User: The target is protein 5.3 from Escherichia phage T7.

Target sequence: MNERHLTGAASEMLVAYKFTKAGYTVYYPMLTQSKEDLVVCKDGKFSKVQVKTATTVQTNTGDAKQVRLGGCGRSEYKDGDFDILAVVVDEDVLIFTWDEVKGKTSMCVGKRNKGIKL

Starting nanobody, numbered sequentially along the chain: QVQLVESGGGLVQAGGSLRLSCAASGRDADKYTIGWFRRAPGKEREFVATILGLLDKEFYTDSVKGRFTISRDHAKNTVSLQMNSLRPEDTAVYYCAATRGISGYGLEEKYAYWGQGTRVTVSA

Predicted structure:
């Protein structure tokens, strides 16, 4: 298991921790056929969660945190794949809705795309 | 799209309480962030409180913290604003508003759908 796999696993654990602390029950898909990384439930309502770890990229104005949501000019996700995008930045989890991110191939997390800290 | 109907406004004495309701109907109404905004006479509309879609996390403007409580009834698709310890400066028309996003919850320009408003008058 390489460093990227360990980082992804740690991010999923952090997201699960944060949702559990916020009063959600957390479910993992048993198989890898689904797009979502986990499902959270509170008050009988289930939400599909996709987890992404932000990476540092260099921009004209300095370093930025970015997540990749697709490639080759095409978004990786379609409607119904998830309800919530959970972006891990260091030890923080920032929440975005599908509607806020649909159609994007990448997103810089920061001033324009702040999300909600979980 | 979603339709919003406010109710529960009225006249109340200072120190009293009112409960406003916002009934949301339409496709995926439960996924919307619902915010309450208010417009006092002669002032611009300002943010009061919000309950985020999907997460039910609550946010309040500073002047109402500890006095107002926002809540969502998922079964009825209704968001309520319980207003306690009312003051004359809380007098305003209160609007509920809805958006599919969560990031701009305090910014009225992020809300696509608006109710007609309900008047709250707090007498001295």
């Amino acid at each position: 298991m390489n460093e990227r796999h360990l980082t992804g696993a740690a991010s999923e654990m952090l997201v699960a921790y944060k949702f559990t602390k916020a009063g959600y029950t957390v479910y993992y898909p048993m198989l890898t056929q689904s797009k979502e990384d986990l499902v959270v439930c509170k008050d009988g309502k289930f939400s599909k969660v996709q987890v992404k770890t932000a990476t540092t990229v260099q921009t004209n104005t300095g370093d930025a945190k970015q997540v990749r949501l697709g490639g080759c000019g095409r978004s990786e996700y379609k409607d119904g794949d998830f309800d919530i995008l959970a972006v891990v930045v260091d030890e923080d989890v920032l929440i975005f809705t599908w509607d806020e991110v649909k159609g994007k191939t990448s997103m810089c997390v920061g001033k324009r795309n702040k999300g909600i800290k979980l | 799209q979603v339709q919003l109907v406010e109710s529960g406004g009225g006249l109340v004495q200072a120190g009293g309480s009112l409960r406003l309701s916002c009934a949301a109907s339409g496709r995926d109404a439960d996924k919307y962030t619902i915010g309450w905004f208010r417009r006092a006479p002669g002032k611009e509309r300002e943010f009061v409180a919000t309950i985020l879609g999907l997460l039910d996390k609550e946010f309040y403007t500073d002047s109402v913290k500890g006095r107002f409580t926002i809540s969502r009834d998922h079964a009825k698709n209704t968001v309520s604003l319980q207003m306690n310890s009312l003051r004359p400066e809380d007098t305003a028309v209160y609007y509920c508003a809805a958006t599919r996003g969560i990031s701009g919850y305090g910014l009225e320009e992020k809300y696509a759908y608006w109710g007609q408003g309900t008047r709250v008058t707090v007498s001295a």

Reply: The structures and binding effects described here, however plausible, are predictions and not measurements.

User: The first trial puts leucine in place of Gly101 and threonine in place of Ser103, in the binder's CDR3 loop. Gly101 grazes target Thr97 and Glu100, while Ser103 hydrogen-bonds to that glutamate. What is the net effect on binding?

Reply: A predicted net gain, and this variant becomes the incumbent, the best design so far. Leu101 rests against target Asp99 and Glu100. Thr103 keeps the hydrogen bonds and adds packing against target Glu100 and Gly115. The larger side chains probably cover more surface, though neither can be credited alone.

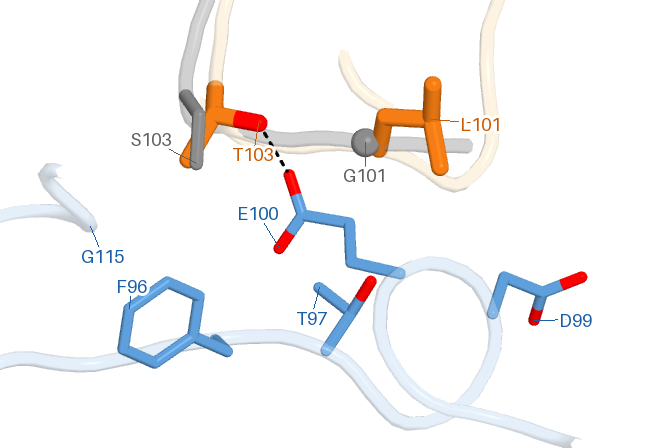
Leucine in place of Gly101 and threonine in place of Ser103 near target Asp99, Glu100 and Gly115, with old side chains gray, new ones orange and target residues blue. In every panel, a dashed line is a polar contact in that particular model; the text goes by what most predictions agree on, which may be fewer bonds.

User: Binder Asp30, in CDR1, lies against target Lys45 and forms a salt bridge with it, while Thr103 contacts target Glu100 and Gly115. With tyrosine in place of Asp30 and lysine in place of Thr103, is binding increased, decreased or unchanged?

Reply: About unchanged in the prediction, so the incumbent stays. Tyr30 still touches target Lys45 and trades the salt bridge for a hydrogen bond to the backbone of target Phe46. Lys103 keeps its backbone bond to target Glu100, but its side chain bonds to target Asn113. Binder Ile102 loses contact with target Phe96. Gains and losses may cancel.

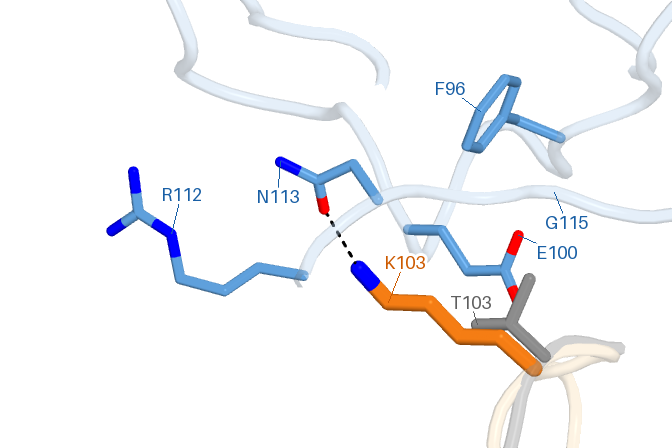
Lysine in place of Thr103, with target Phe96, Glu100, Asn113 and Gly115.

User: Binder Ile102 nestles against target Ile95, Phe96, Thr97 and Ile116, and both it and Thr103 hydrogen-bond to target Glu100. Is complex formation favoured or disfavoured by glutamate in place of Ile102 and asparagine in place of Thr103?

Reply: Disfavoured, as modelled, and the pair is dropped. Of those four packing partners, Glu102 retains only Thr97. Asn103 preserves threonine's contacts and adds a bond to the backbone of target Gly115. The likelier culprit is therefore the glutamate, which brings a charge to a hydrophobic patch, although this trial does not isolate it.

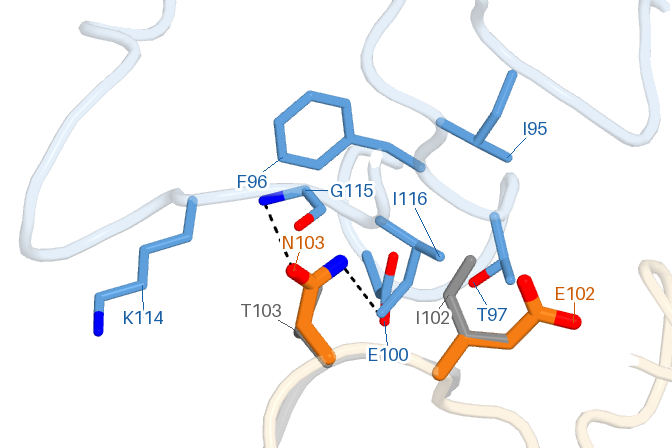
Glutamate in place of Ile102 and asparagine in place of Thr103, with target Ile95, Phe96, Thr97, Glu100 and Ile116.

User: Binder Leu101 touches target Asp99 and Glu100. What is the net effect of isoleucine in place of Leu101?

Reply: Essentially no net effect is predicted, and leucine stays. Ile101 contacts only target Glu100, suggesting that either aliphatic shape serves and that reaching Asp99 from here matters little.

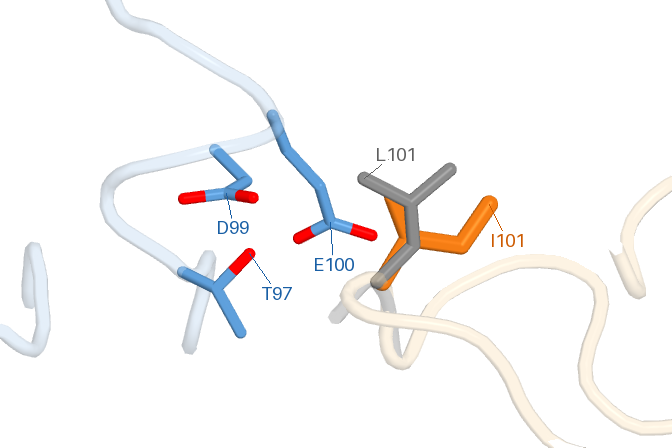
Isoleucine in place of Leu101, with target Thr97, Asp99 and Glu100.

User: In CDR2, binder Lys57 hydrogen-bonds to the backbone of target Lys117. Gly106, in CDR3, has no lasting target contact. How would you classify binding with methionine in place of Lys57 and tyrosine in place of Gly106?

Reply: Slightly increased, by prediction, and both mutations enter the incumbent. Met57 lies against target Ile116, while Tyr106 finds no steady partner. Binder Leu55 shifts its packing from target Ile95 to Phe19, Tyr24 and Ile84, and binder Leu54 loses a backbone bond to target Tyr24. A flexible, uncharged side chain may suit this nonpolar surface, but an indirect contribution from Tyr106 remains possible.

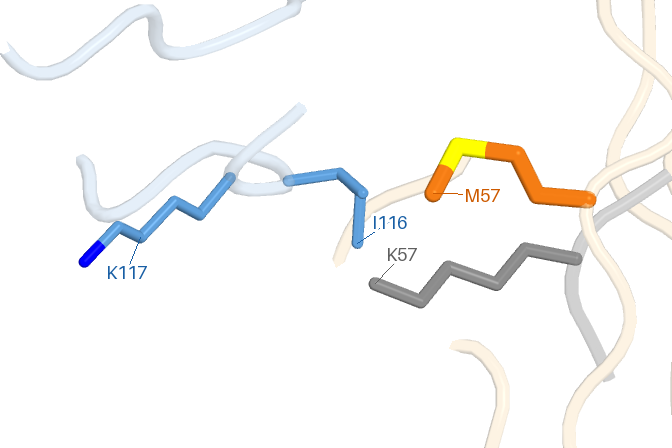
Methionine in place of Lys57, with target Ile116 and Lys117.

User: Binder Met57 touches target Ile116, and Arg100 in CDR3 sits against target Asp99, forming a salt bridge. Is complex formation favoured or disfavoured by leucine in place of Met57 and glutamine in place of Arg100?

Reply: Strongly disfavoured in the prediction, so the incumbent stands. The binder cannot be placed reliably, leaving no new contacts to interpret. Neutral glutamine cannot form the salt bridge, which is a plausible cause, but this trial alone cannot separate the mutations.

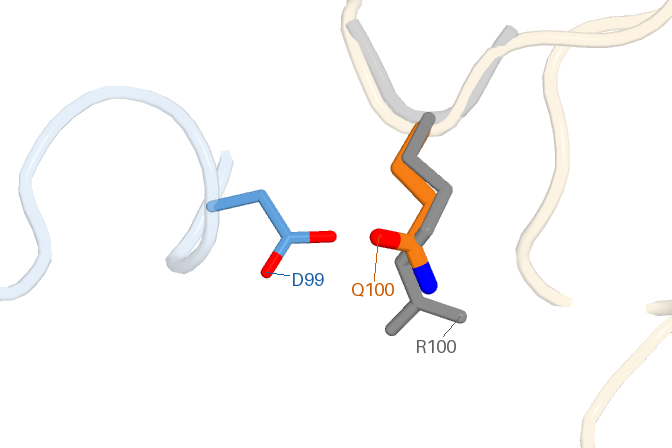
Glutamine in place of Arg100, with target Asp99.

User: What is the net effect of asparagine in place of Arg100, changing only the binder's salt-bridge partner for target Asp99?

Reply: A net loss in predicted binding, and arginine stays. Asn100 touches and hydrogen-bonds to target Asp99 and has a backbone bond to target Thr97. A neutral hydrogen bond apparently does not replace the pairing of opposite charges.

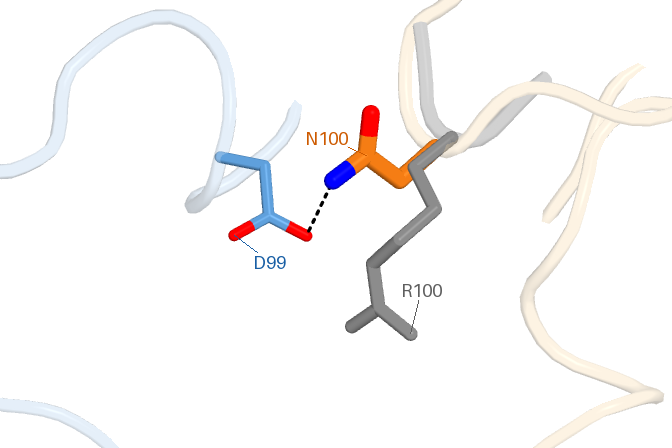
Asparagine in place of Arg100, with target Asp99.

User: Binder Leu54, in CDR2, leans on target Asp83, Ile84 and Thr97. Classify binding with proline in place of Leu54 as increased, decreased or unchanged.

Reply: Increased, as computed, and proline joins the incumbent. Pro54 keeps the contact with target Ile84 and makes a backbone hydrogen bond to target Lys45. Binder Met57 now also reaches target Leu118, and binder Asp56 no longer sits near the like-charged target Asp43, though binder Thr103 loses some packing. Proline restricts the backbone and may hold the loop in a better-fitting shape.

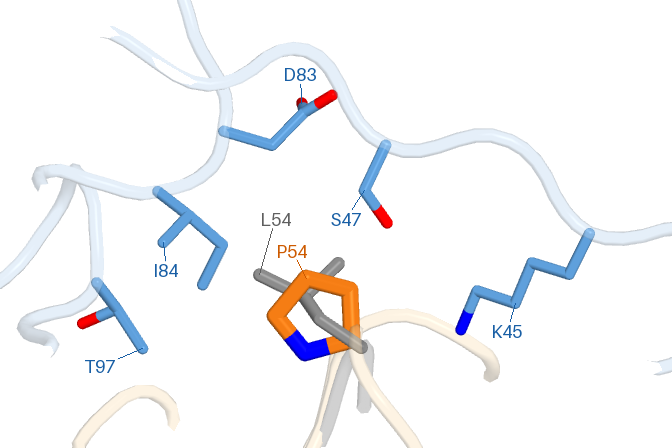
Proline in place of Leu54, with target Lys45, Asp83, Ile84 and Thr97.

User: Binder Leu101 now rests on target Glu100, to which binder Thr103 hydrogen-bonds. Is complex formation favoured or disfavoured by restoring glycine in place of Leu101 and serine in place of Thr103?

Reply: Disfavoured, according to the prediction, so leucine and threonine remain. Ser103 makes the same hydrogen bonds, but Gly101 only skims target Thr97 and Glu100. Lost packing or a floppier loop could explain this, though the two mutations again come together.

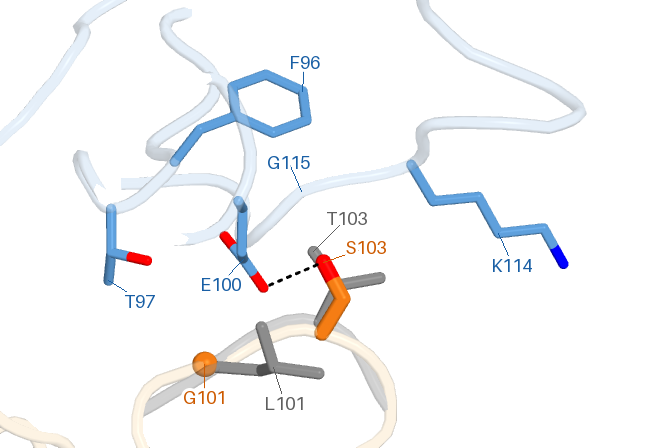
Glycine in place of Leu101 and serine in place of Thr103, with target Thr97, Glu100 and Gly115.

User: In CDR2, Leu52 contacts target Ile116, while Pro54 engages target Lys45 and Ile84. What is the net effect of methionine in place of Leu52 and tryptophan in place of Pro54?

Reply: A large net loss is predicted, and neither is kept. Met52 hardly reaches target Ile116. Trp54 spreads over target Ser47, Asp83 and Ile84, its backbone bonding to Ser47 instead of Lys45. Binder Asp30 and Lys31 lose their salt bridges to target Lys45 and Asp83, and binder Arg72 approaches the similarly positive Lys45. The bulky ring, the missing proline and poorer packing at position 52 may all contribute.

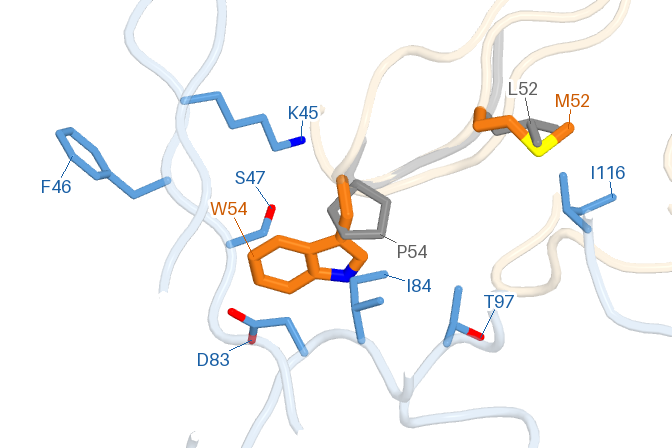
Methionine in place of Leu52 and tryptophan in place of Pro54, with target Lys45, Ser47, Asp83, Ile84 and Ile116.

User: Binder Met57 lies against target Ile116 and Leu118. Is binding increased, decreased or unchanged with phenylalanine in place of Met57?

Reply: Decreased, as modelled, so methionine stays. Phe57 keeps both partners and adds target Tyr24, so the contacts do not explain the loss. A rigid ring may be harder to accommodate here.

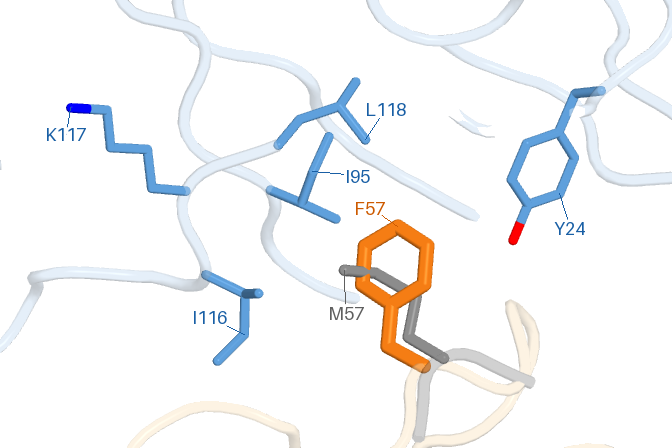
Phenylalanine in place of Met57, with target Tyr24, Ile116 and Leu118.

User: At that same spot beside target Ile116 and Leu118, is complex formation favoured or disfavoured by leucine in place of Met57?

Reply: Neither; predicted formation is about the same, and the incumbent holds. Leu57 merely brushes target Tyr24, Ile95 and Ile116, and binder Phe59 loses contact with Ile116, so close packing here seems dispensable. This also points to glutamine at binder position 100 as the main problem in the earlier pairing with leucine, although that design lacks Pro54.

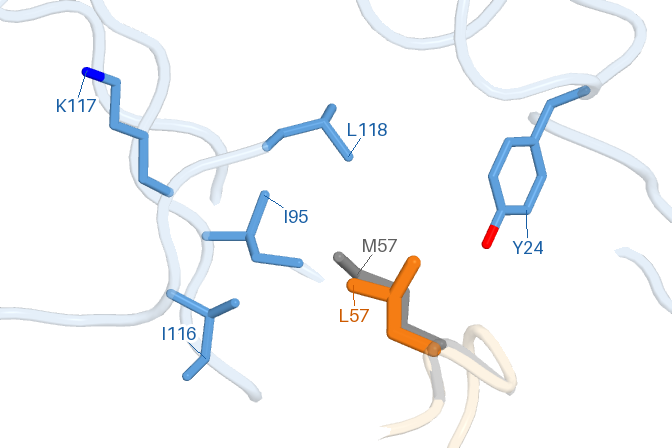
Leucine in place of Met57, with target Tyr24, Ile95, Ile116 and Leu118.

User: In CDR2, Leu55 fits against target Phe19, Tyr24 and Ile84, with a backbone bond to Tyr24, while binder Asp56 has no steady partner. What is the net effect of isoleucine in place of Leu55 and glutamine in place of Asp56?

Reply: A computed net loss, and both are set aside. Ile55 keeps target Phe19 and Tyr24 but loses Ile84, and Gln56 only grazes target Tyr24 and Lys45. Binder Met57 loses target Leu118, although binder Pro54 and Leu101 gain contacts. Isoleucine branches closer to the backbone and may fit this patch less well, but the glutamine could share responsibility.

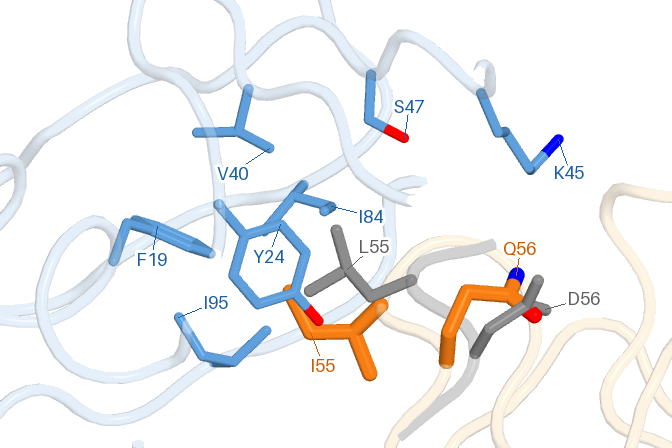
Isoleucine in place of Leu55 and glutamine in place of Asp56, with target Phe19, Tyr24, Lys45 and Ile84.

User: Binder Gly53, also in CDR2, has only glancing contact with target Thr97. How would you classify binding with tyrosine in place of Gly53?

Reply: Roughly unchanged in the prediction, so glycine stays. Tyr53 scarcely meets target Lys45 and Thr97. Binder Thr103 gains contacts with target Lys114 and Gly115, while both CDR1 salt bridges disappear and binder Met57 loses target Leu118. The ring seems to add little, and the other shifts may balance.

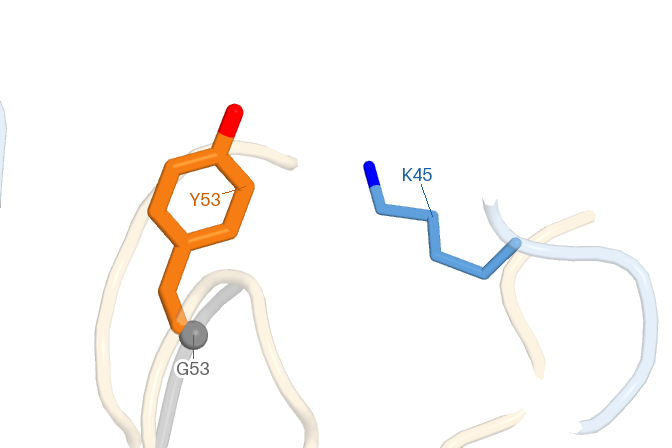
Tyrosine in place of Gly53, with target Lys45.

User: Which design is best overall?

Reply: The incumbent carrying Pro54, Met57, Leu101, Thr103 and Tyr106. It is predicted to bind far better than the starting nanobody, with moderate confidence in the modelled interface.

Final sequence: QVQLVESGGGLVQAGGSLRLSCAASGRDADKYTIGWFRRAPGKEREFVATILGPLDMEFYTDSVKGRFTISRDHAKNTVSLQMNSLRPEDTAVYYCAATRLITGYYLEEKYAYWGQGTRVTVSA

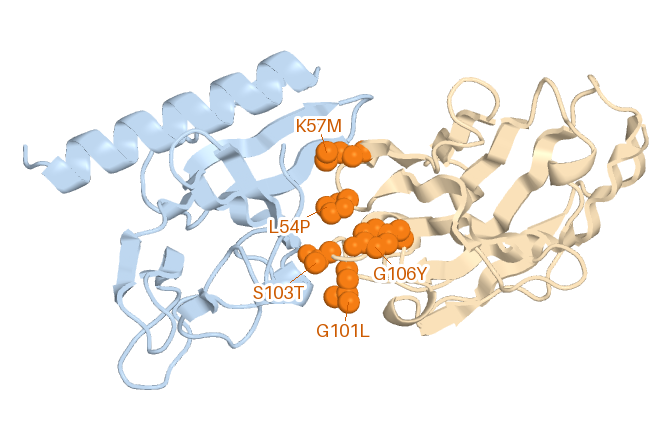
The whole final complex, with the target pale blue, the binder pale orange and side chains that differ from the start as orange spheres.

User: What does this target want from a binder?

Reply: The predictions favour well-fitted hydrophobic side chains supported by a charge pair. In CDR3, that means Ile102 against target Ile95, Phe96, Thr97 and Ile116, and positive Arg100 opposite target Asp99. Binder Leu101 and Thr103 are favoured as a pair around target Glu100, with isoleucine also acceptable at 101.

In CDR2, they favour compact, rigid Pro54 beside target Lys45 and Ile84, Leu55 against target Phe19, Tyr24 and Ile84, and methionine or leucine at 57. Binder Leu52, Phe59 and Tyr105 also surround target Ile116. The CDR1 salt bridges appear more negotiable, and Tyr106 has no established role.

The predictions argue against a neutral amide at binder position 100, phenylalanine at 57, and a return to glycine and serine at 101 and 103. Less certainly, because the evidence comes from paired mutations, they discourage a negative charge at 102, tryptophan at 54 with methionine at 52, and isoleucine at 55 with glutamine at 56.